# Pairing charges and covering nonpolar surface on chondroitin polymerase

A protein surface that mixes exposed nonpolar side chains with charged ones poses a double problem. Covering the nonpolar groups releases water favorably, but a charge covered along with them loses its hydration and needs a new partner. This site on chondroitin polymerase from Clostridia is such a surface, and the binder is a three-helix miniprotein of 69 residues. Every complex described here is a computed model, and every outcome is a prediction drawn from it, not a measurement.

Target sequence, possibly one domain of the enzyme: MKLTTIIPVHNAEKYITATLDSVLQQDLGNPEELEVICVDDASTDASVALIKDYQQKDSRIRLFLNEKTRFAGACRNKGIEEAHGDYLHFLDADDLVEKGAYQKYLSIAEQAGADMVKGCAVCFDNETGELSDTPLFALSDVPAECFDKVLNFHQAPEIFSHISVVPWNAIYKRKFILEKGLRFNNLICVNDRSFYSEAVFTANRIWLTHEQIVRYRVNNSASLVGNRARNFHCEFDSWQLIMNQCTKYNIQGRELAIVMERELIDIFIWYRKYKKIPEISEEITAQTQAFAQKLDISPLEPFPPSFKWYYDYLTFLPEFESLTKNYNNITQFKKQARLIMPQCATLADFRHHIQEAHATDSTSKRSGVLKKLLSHFKH

Starting binder: MNYYDHFYLAKKIKKLIKDNFENYTLPLFLLDYLMDFLESLVDKGVSAKEADKKLDEEFKEVYDFFNGD

In silico complex, binder last:
């Protein structure tokens, strides 16, 4: 048994057959070298029936059923416990494995003695099937010299902290997962980030490849102010799990600062998305403020101020909005644009300079950008 | 555009600001402004490749505004 594909399933009747077809068509030379584990998370649609139909035709498929929802992390952990393959692949029930990918990835992993092989993916549109590139999945930020060799986290902490944290664009040596006790967390969402971080912190032999492994489905969701937005606390719980890992594995100094910044940008992006939804904006902001106020940023202080920009944004923006109301924002922004760029080292400096700039605004020939900035901060 | 394209371009915005504006408070304003610009492109369904190009163009206007003619 060379490879086990682990698929968490929840109400995937629209996609699961295409997903299974993409896995079962992989050629490892011997069909018995591939195992497929589906863990159904209390689906209420035809997902289970469709998987059982596949089991009638292919004995490589094993199906486990949860009686109630335990979420994707628990499903993946069940797959880890049941797996027999030397390597594991985590695949979502709505994505596709690239043709020929498993043979390529297994060949790399065996030749390199890799704990994990992480590579590339392409997006495809749910409606049209049209392929599109994603720079993050193309590993566009990874320097050429970091491909096709063995690395660990300490040799390239910025690279491993700034590539995608998804579990599905890699294969993992099963013995490595078991020896390090790697597991997904049991949060309702955000189950993958702490698995990724612990894997890269503890792996001795990480291989980055340009080879494609997954076609990632996009434009397939109904809208949700939804499960993730209603469970935004999972972002902060995931943060704490990762910070605990940093302590456990002695990730400190510059490495810790890089990891902290990476996790802050994730919170920053989701905060910005959800604060714009009127029904939840106040709660999202309050949760984010409470997180930021409790955060120990001392690990970031020895490094350039840019390491703290996401933290400062999360802590300052409500105070900034209050300040702009008090000073007739149009006048203040014009003064700010001309006076403050080289003078402000802190948000307090900005506040001070804005107060002084309040009265002297209307003569700037650069009004186009200033108008965009001022309309952005409207009262 | 999906979350992963969004994350990649958010990192680009930070790098553009970091490489061109060293003071502290103006970067926070520019971060907020350029993220709103990016998010408007996301809302319009602009592809990641086109958003990348538009971001470069918008950043150039911002750069020229603060660094003069």
């Amino acid at each position: 048994m060379k490879l086990t594909t682990i698929i968490p399933v929840h109400n995937a009747e629209k996609y699961i057959t295409a997903t299974l077809d993409s896995v079962l068509q992989q050629d490892l030379g011997n069909p018995e070298e591939l195992e497929v584990i589906c863990v159904d998370d209390a689906s209420t649609d035809a997902s289970v029936a469709l998987i059982k139909d596949y089991q009638q035709k292919d004995s490589r498929i094993r199906l486990f059923l949860n009686e109630k929802t335990r979420f994707a992390g628990a499903c993946r952990n069940k797959g880890i416990e049941e797996a027999h393959g030397d390597y594991l692949h985590f695949l979502d029930a709505d994505d596709l494995v690239e043709k020929g990918a498993y043979q390529k990835y297994l060949s790399i992993a065996e030749q390199a003695g890799a704990d994990m092989v992480k590579g590339c993916a392409v997006c495809f549109d749910n409606e049209t099937g049209e392929l599109s590139d994603t720079p993050l999945f193309a590993l566009s930020d990874v320097p050429a010299e970091c491909f096709d060799k063995v690395l660990n986290f300490h040799q390239a902490p910025e690279i491993f902290s700034h590539i995608s944290v998804v579990p599905w664009n890699a294969i993992y040596k099963r013995k490595f997962i078991l020896e390090k006790g790697l597991r997904f967390n049991n949060l309702i969402c955000v189950n993958d980030r702490s698995f990724y971080s612990e894997a890269v912190f503890t792996a001795n032999r990480i291989w980055l490849t340009h080879e494609q492994i997954v076609r990632y489905r996009v434009n397939n969701s109904a809208s949700l102010v939804g499960n993730r937005a209603r469970n935004f606390h999972c972002e902060f719980d995931s943060w704490q799990l990762i910070m605990n890992q940093c302590t456990k594995y002695n990730i400190q100094g510059r490495e810790l600062a890089i990891v902290m910044e990476r996790e802050l940008i994730d919170i920053f992006i989701w905060y910005r998305k959800y604060k714009k939804i009127p029904e939840i904006s106040e709660e999202i902001t309050a949760q984010t403020q409470a997180f930021a106020q409790k955060l120990d940023i001392s690990p970031l202080e020895p490094f350039p101020p840019s390491f703290k920009w996401y933290y400062d944004y999360l802590t300052f923006l409500p105070e900034f909005e209050s300040l702009t109301k008090n000073y007739n924002n149009i006048t203040q922004f014009k003064k700010q644009a001309r006076l403050i760029m080289p003078q402000c080292a802190t948000l307090a400096d900005f506040r001070h300079h804005i107060q002084e700039a309040h009265a002297t605004d209307s003569t700037s020939k650069r009004s186009g950008v200033l108008k965009k900035l001022l309309s952005h901060f409207k009262h | 555009m999906n979350y992963y394209d969004h994350f990649y371009l958010a990192k680009k915005i930070k790098k553009l600001i970091k490489d061109n504006f060293e003071n502290y408070t103006l970067p926070l304003f520019l971060l907020d402004y350029l993220m709103d610009f990016l998010e408007s492109l996301v809302d319009k369904g602009v592809s990641a490749k086109e958003a990348d190009k538009k971001l470069d163009e918008e950043f150039k206007e911002v750069y020229d505004f603060f660094n003069g003619d």

Binder helix 1 lies against target Leu136, Ile265 and Ile269, while helix 2 runs past target Trp309, Tyr313 and Arg272. Throughout, residues numbered above 69 belong to the target and the rest to the binder. Each mutant is built on the best design so far and compared with it.

## Helix 2 beside Arg272

The mutant p.Asp32Ile + p.Asp36Leu scores far below the starting design. Both binder aspartates sit on helix 2 and form salt bridges with target Arg272, and Asp32 also hydrogen-bonds to Tyr313. With hydrocarbon in their place, the binder cannot be positioned reliably, so its new contacts are unknown. Depriving the arginine of these countercharges is a plausible cause, and the aspartates stay.

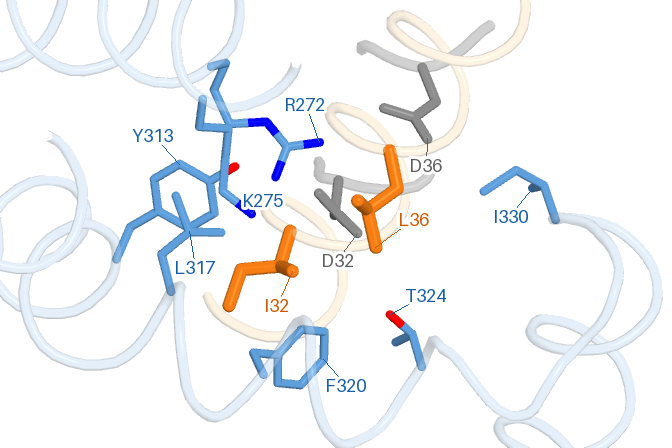
The site of p.Asp32Ile + p.Asp36Leu, with old side chains in gray, new ones in orange and target residues, including Arg272 and Tyr313, in blue. The close-ups each come from a single predicted structure, whose polar contacts are dashed; some don't hold up in repeat predictions, and the text doesn't count them.

## The Pro135 edge and the aromatic patch

With p.Tyr8Arg + p.Phe29Ile, the modelled interface deteriorates. On helix 1, Tyr8 rests against target Pro135 and Asp141; arginine keeps the proline contact and forms a salt bridge to Asp141, while binder Lys11 loses its own. On helix 2, Ile29 retains target Phe333 and adds Phe350, and the binder shifts. The new ion pair may simply replace an existing one. Neither mutation is kept.

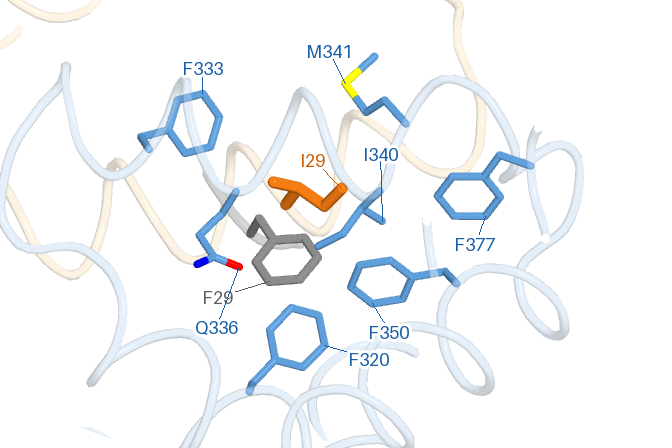
The p.Phe29Ile mutation among target Phe320, Phe333 and Phe350.

The pair p.Leu28Ile + p.Ala48Val is expected to help. Residue 28 on helix 2 stays against target Trp309 and Asp312 but exchanges Tyr313 and Leu347 for Phe320. On helix 3, valine reaches target Pro135, where alanine has no steady contact. Either the reshaped branch or the added nonpolar bulk could be responsible, and both are carried forward.

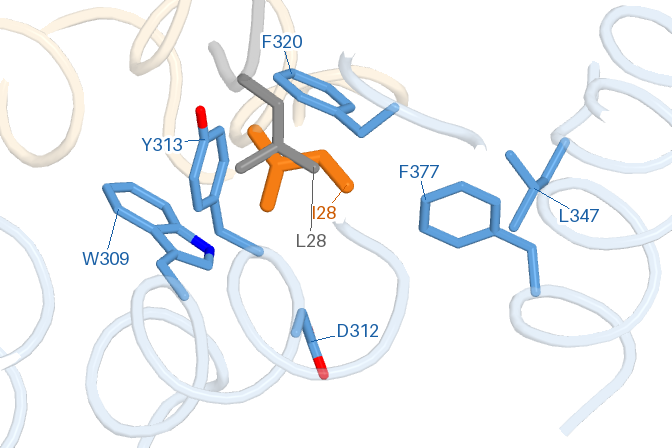
The p.Leu28Ile mutation beside target Trp309, Asp312, Tyr313 and Phe320.

Introducing p.His6Asn + p.Phe29Ser leaves the modelled interface about level. His6 on helix 1 leans on target Ile269, which asparagine only grazes. Phe29 now lies among target Phe320, Thr324, Phe333 and Phe350, whereas serine merely brushes Phe320. The contacts do not explain why losing so much packing costs so little. The best design so far is unchanged.

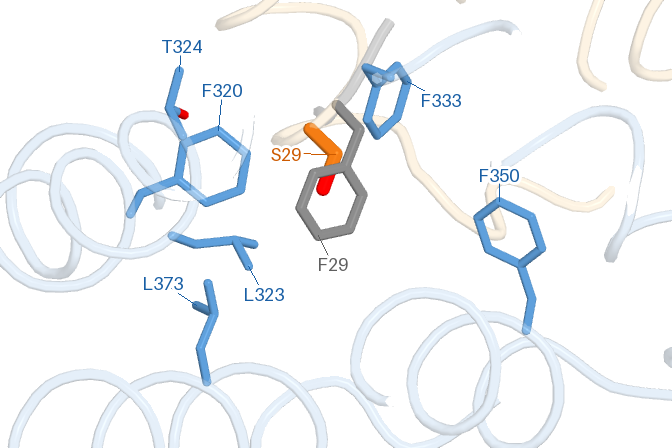
The p.Phe29Ser mutation with target Phe320, Thr324, Phe333 and Phe350.

## Around Ile265 and Trp309

The modelled interface deteriorates under p.Phe7Asp + p.Lys14Val, both on helix 1. Phe7 covers target Leu136, Arg262, Ile265 and Ile269; aspartate gives up that cover and brings a negative charge close to Asp266. Val14 touches target Ile265 and Tyr310 but cannot keep lysine's salt bridge to Glu261, which passes to binder Lys18. Repulsion and lost contacts may both contribute, and the pair is dropped.

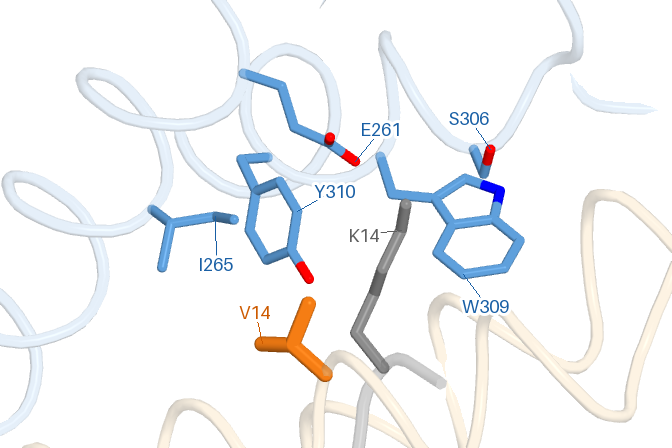
The p.Lys14Val mutation near target Glu261, Ile265 and Tyr310.

The mutant p.Pro27Gln + p.Phe29Met scores far above the best design so far. Pro27, early in helix 2, only rests on target Trp309, while glutamine adds a hydrogen bond to it. Flexible Met29 keeps target Phe333 and trades the ring's other partners for Tyr327, Ala337 and Ile340. Nearby, binder Asn23 gains a hydrogen bond to the backbone of Met341, and Tyr24 settles against Pro305 and Trp309. This suggests that the whole start of helix 2 seats better. Both mutations are carried forward.

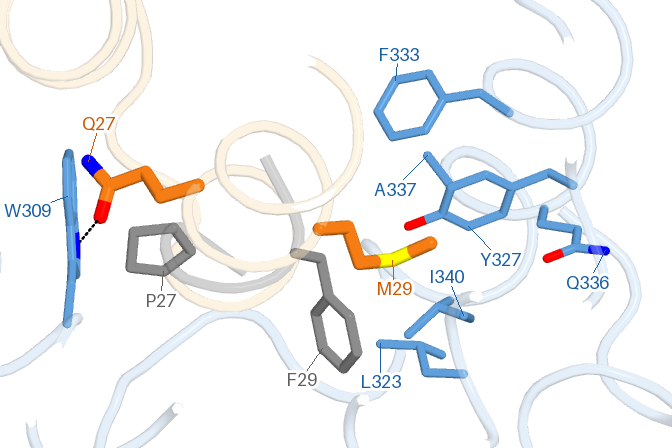
The p.Pro27Gln + p.Phe29Met mutations with target Trp309, Tyr327, Phe333 and Ile340.

On this new background, p.Phe7Gln + p.Lys14Val is expected to hurt. Glutamine preserves contact with target Leu136 and Ile269 but lets go of His162, Arg262 and Ile265. Valine again forfeits the Glu261 salt bridge and touches Tyr310 instead of Trp309. Since position 7 is uncharged this time, lost packing or the lost lysine is the likely cause. The mutant is set aside.

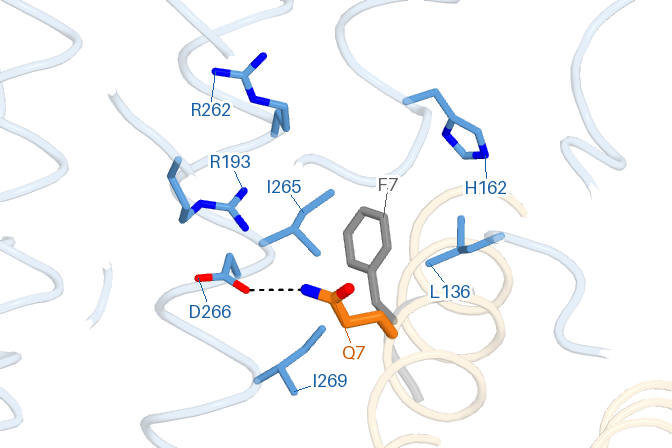
The p.Phe7Gln mutation among target Leu136, His162, Arg262, Ile265 and Ile269.

## Helix 2 along Asp312 and Tyr313

Combining p.Tyr24Met + p.Asp32Trp gives a mutant that scores below the best design so far. Tyr24 lies against target Pro305, Trp309, Thr346, Leu347 and Phe350 and hydrogen-bonds to Asp312; methionine keeps only Pro305 and Thr346. Trp32 touches target Tyr313, Phe320 and Thr324, but lacks the aspartate's hydrogen bonds and its salt bridge to Arg272. Nonpolar bulk appears a poor substitute for these directed interactions, and neither mutation is retained.

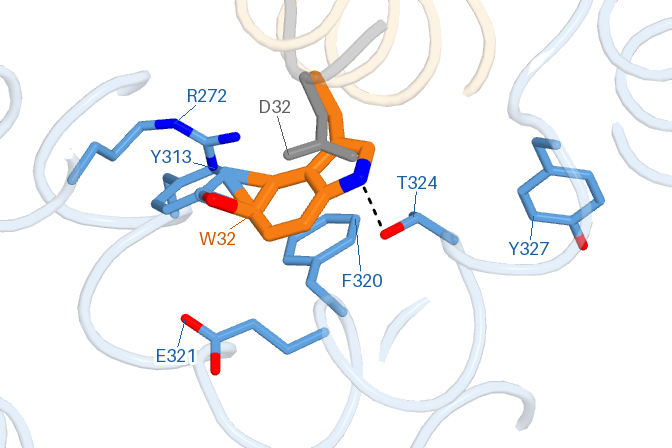
The p.Asp32Trp mutation beside target Arg272, Tyr313, Phe320 and Thr324.

## The start of helix 1 and the helices facing Phe333

With p.Tyr8Ile + p.Phe65Arg, the modelled interface deteriorates sharply. Ile8 keeps target Pro135 and swaps Asp141 for Leu136. On helix 3, Phe65 lies along target Lys334 and Arg338, whereas arginine scarcely reaches Lys334. An aromatic ring can cover the hydrocarbon stems of basic side chains, where another cation may be repelled, although the change at position 8 could share the blame. Both aromatics stay.

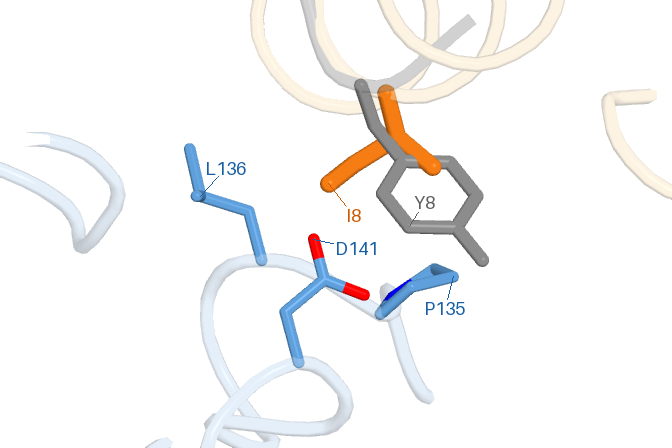
The p.Tyr8Ile mutation next to target Pro135, Leu136 and Asp141.

The mutant p.Asp5Leu + p.His6Val scores about the same as the best design so far. Near the start of helix 1, Asp5 hydrogen-bonds to target Thr134, while leucine finds no lasting partner. Valine takes over histidine's contact with Ile269. The hydrogen bond seems dispensable, or is offset by new packing elsewhere, such as binder Tyr8 against Leu136. The pair is not adopted.

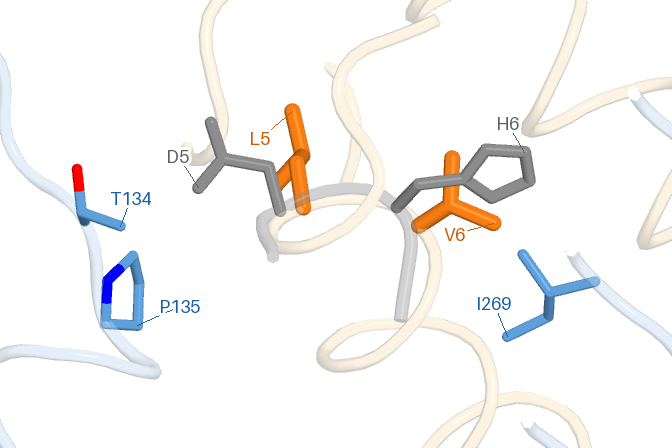
The p.Asp5Leu + p.His6Val mutations with target Thr134, Pro135 and Ile269.

The pair p.Phe7Gln + p.Met29Leu is expected to make little difference. Gln7 again holds only target Leu136 and Ile269, and Leu29 keeps Tyr327 and Phe333 while releasing Ala337 and Ile340. Because glutamine is tolerated here, its earlier setback probably owes more to p.Lys14Val, though that mutation is never tested alone. Phe7 and Met29 remain.

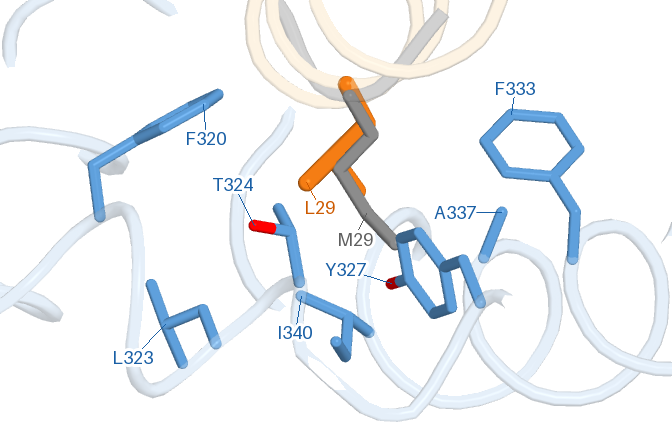
The p.Met29Leu mutation among target Tyr327, Phe333, Ala337 and Ile340.

Under p.Asp5His + p.Ala10Tyr, the modelled interface deteriorates severely. His5 still touches target Thr134 but moves its hydrogen bond to Ser132. Ala10 on helix 1 sits against target Ile269; tyrosine also reaches Ile265, yet binder His6 loses Ile269 and Phe7 loses His162 and Ile265. The large ring may wedge its neighbors off the surface, although an effect of the histidine cannot be excluded. Both mutations are discarded.

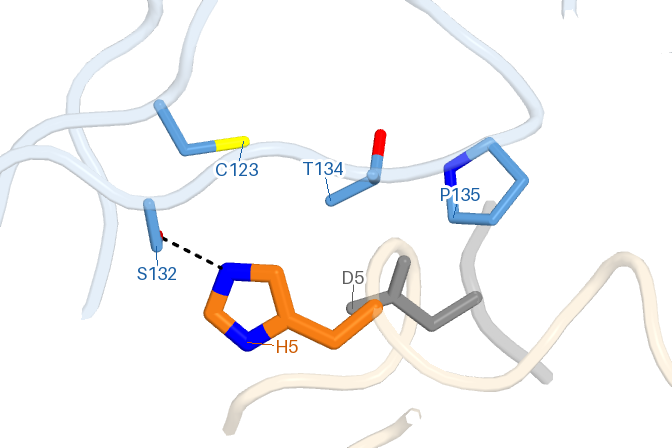
The p.Asp5His mutation near target Ser132, Thr134 and Pro135.

## From the aromatic patch to Arg272 and Lys276

The mutant p.Met29Ile + p.Asp36Asn scores roughly level with the best design so far. Ile29 keeps target Phe333 and exchanges methionine's other partners for Leu323 and Phe350. Asn36 replaces the salt bridge with hydrogen bonds to target Arg272 and Tyr327, which suggests that a neutral polar group can serve here. The mutant is not carried forward.

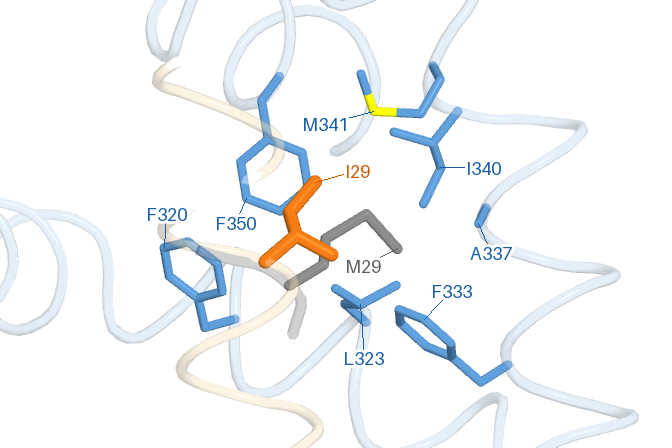
The p.Met29Ile mutation with target Leu323, Phe333 and Phe350.

Together, p.Leu31Phe + p.Asp36Arg are expected to hurt. In the middle of helix 2, phenylalanine meets the same target residues as leucine: Phe268, Trp309 and Tyr310. Arg36 gives up the pairing with Arg272 and turns to Thr324, Asn328 and the backbone of Tyr327. Charge reversal beside the target arginine, crowding by the larger ring, or both may outweigh these new contacts. Leu31 and Asp36 stay.

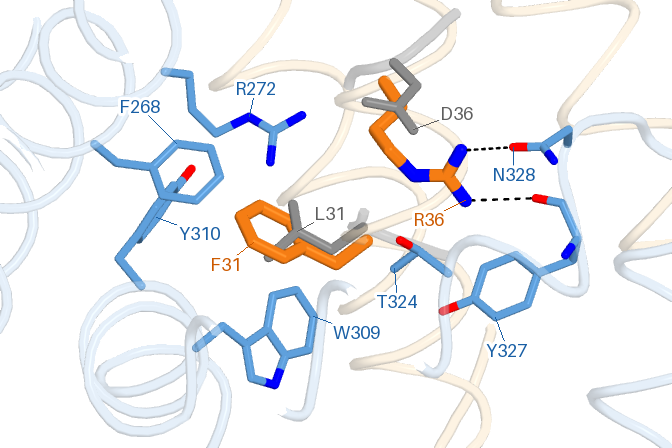
The p.Leu31Phe + p.Asp36Arg mutations with target Phe268, Arg272, Tyr310 and Tyr327.

With p.Glu39Val + p.Glu58Tyr, the design scores far below the best so far. Glu39 on helix 2 forms salt bridges with target Arg272 and Lys276, whereas valine merely touches Lys276. On helix 3, residue 58 contacts target Ile330 before and after. Lost charge pairing is the most evident explanation, though the hydrogen bond from binder Gln27 to Trp309 also disappears. Both glutamates are retained.

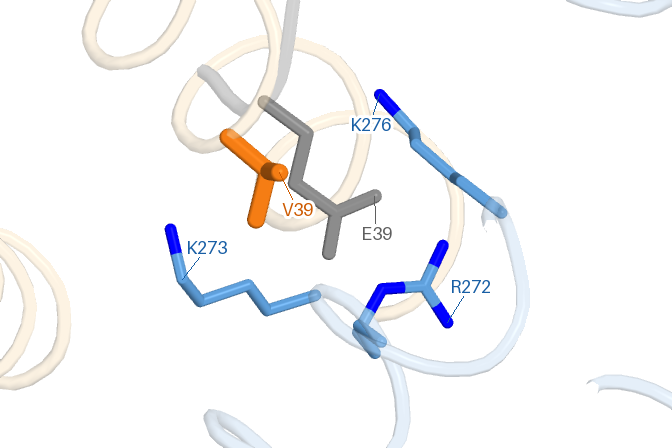
The p.Glu39Val mutation facing target Arg272, Lys273 and Lys276.

For p.Gln27His + p.Glu39Asp, the modelled interface deteriorates. Histidine stays against target Trp309 but lacks glutamine's hydrogen bond. Asp39 preserves the salt bridges to Arg272 and Lys276, yet its shorter chain no longer lies along the arginine. Hydrogen bonding or reach may therefore matter even when charge is conserved. Neither mutation is kept.

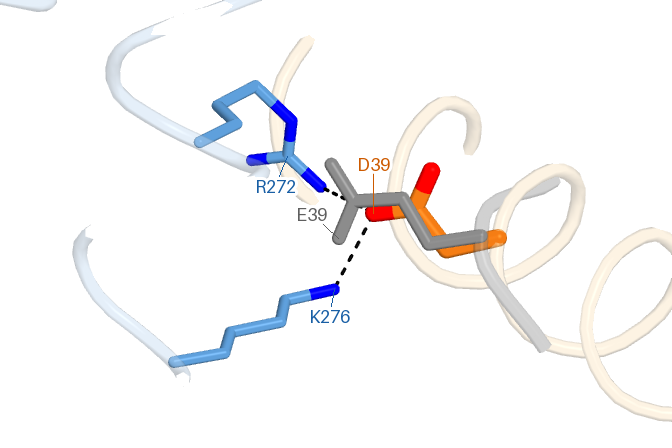
The p.Glu39Asp mutation beside target Arg272 and Lys276.

## The whole interface

The best design overall carries p.Pro27Gln + p.Leu28Ile + p.Phe29Met + p.Ala48Val. It scores far above the starting design, and its interface is predicted with confidence.

Final binder: MNYYDHFYLAKKIKKLIKDNFENYTLQIMLLDYLMDFLESLVDKGVSVKEADKKLDEEFKEVYDFFNGD

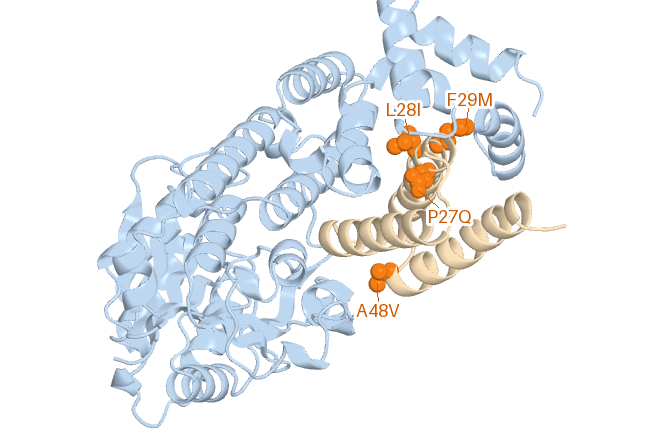
The final complex, with the target in pale blue, the binder in pale orange and side chains that differ from the start as orange spheres.

The predictions favor a helix 2 with two chemical characters. Its early turns fit the target's aromatic surface through Tyr24, a hydrogen-bonding Gln27 and aliphatic residues at 28 and 31. Position 29 is permissive, with methionine, leucine and isoleucine faring similarly in the pairs tested. The later turns answer target Arg272 and Lys276 with Asp32, Glu39 and an acid or amide at 36.

On helix 1, the models favor a small residue at 10, Lys14 opposite target Glu261, and phenylalanine or glutamine at 7, while positions 5 and 6 accept some variation. Tyr8 and Val48 cover target Pro135, and an aromatic residue at 65 lies along Lys334 and Arg338.

Because the mutations come in pairs, each of these assignments is an inference. Taken together, the predictions argue against replacing the helix 2 acids with hydrophobic residues, putting bulk at position 10, and placing like charges beside target Asp266, Arg272 or Lys334.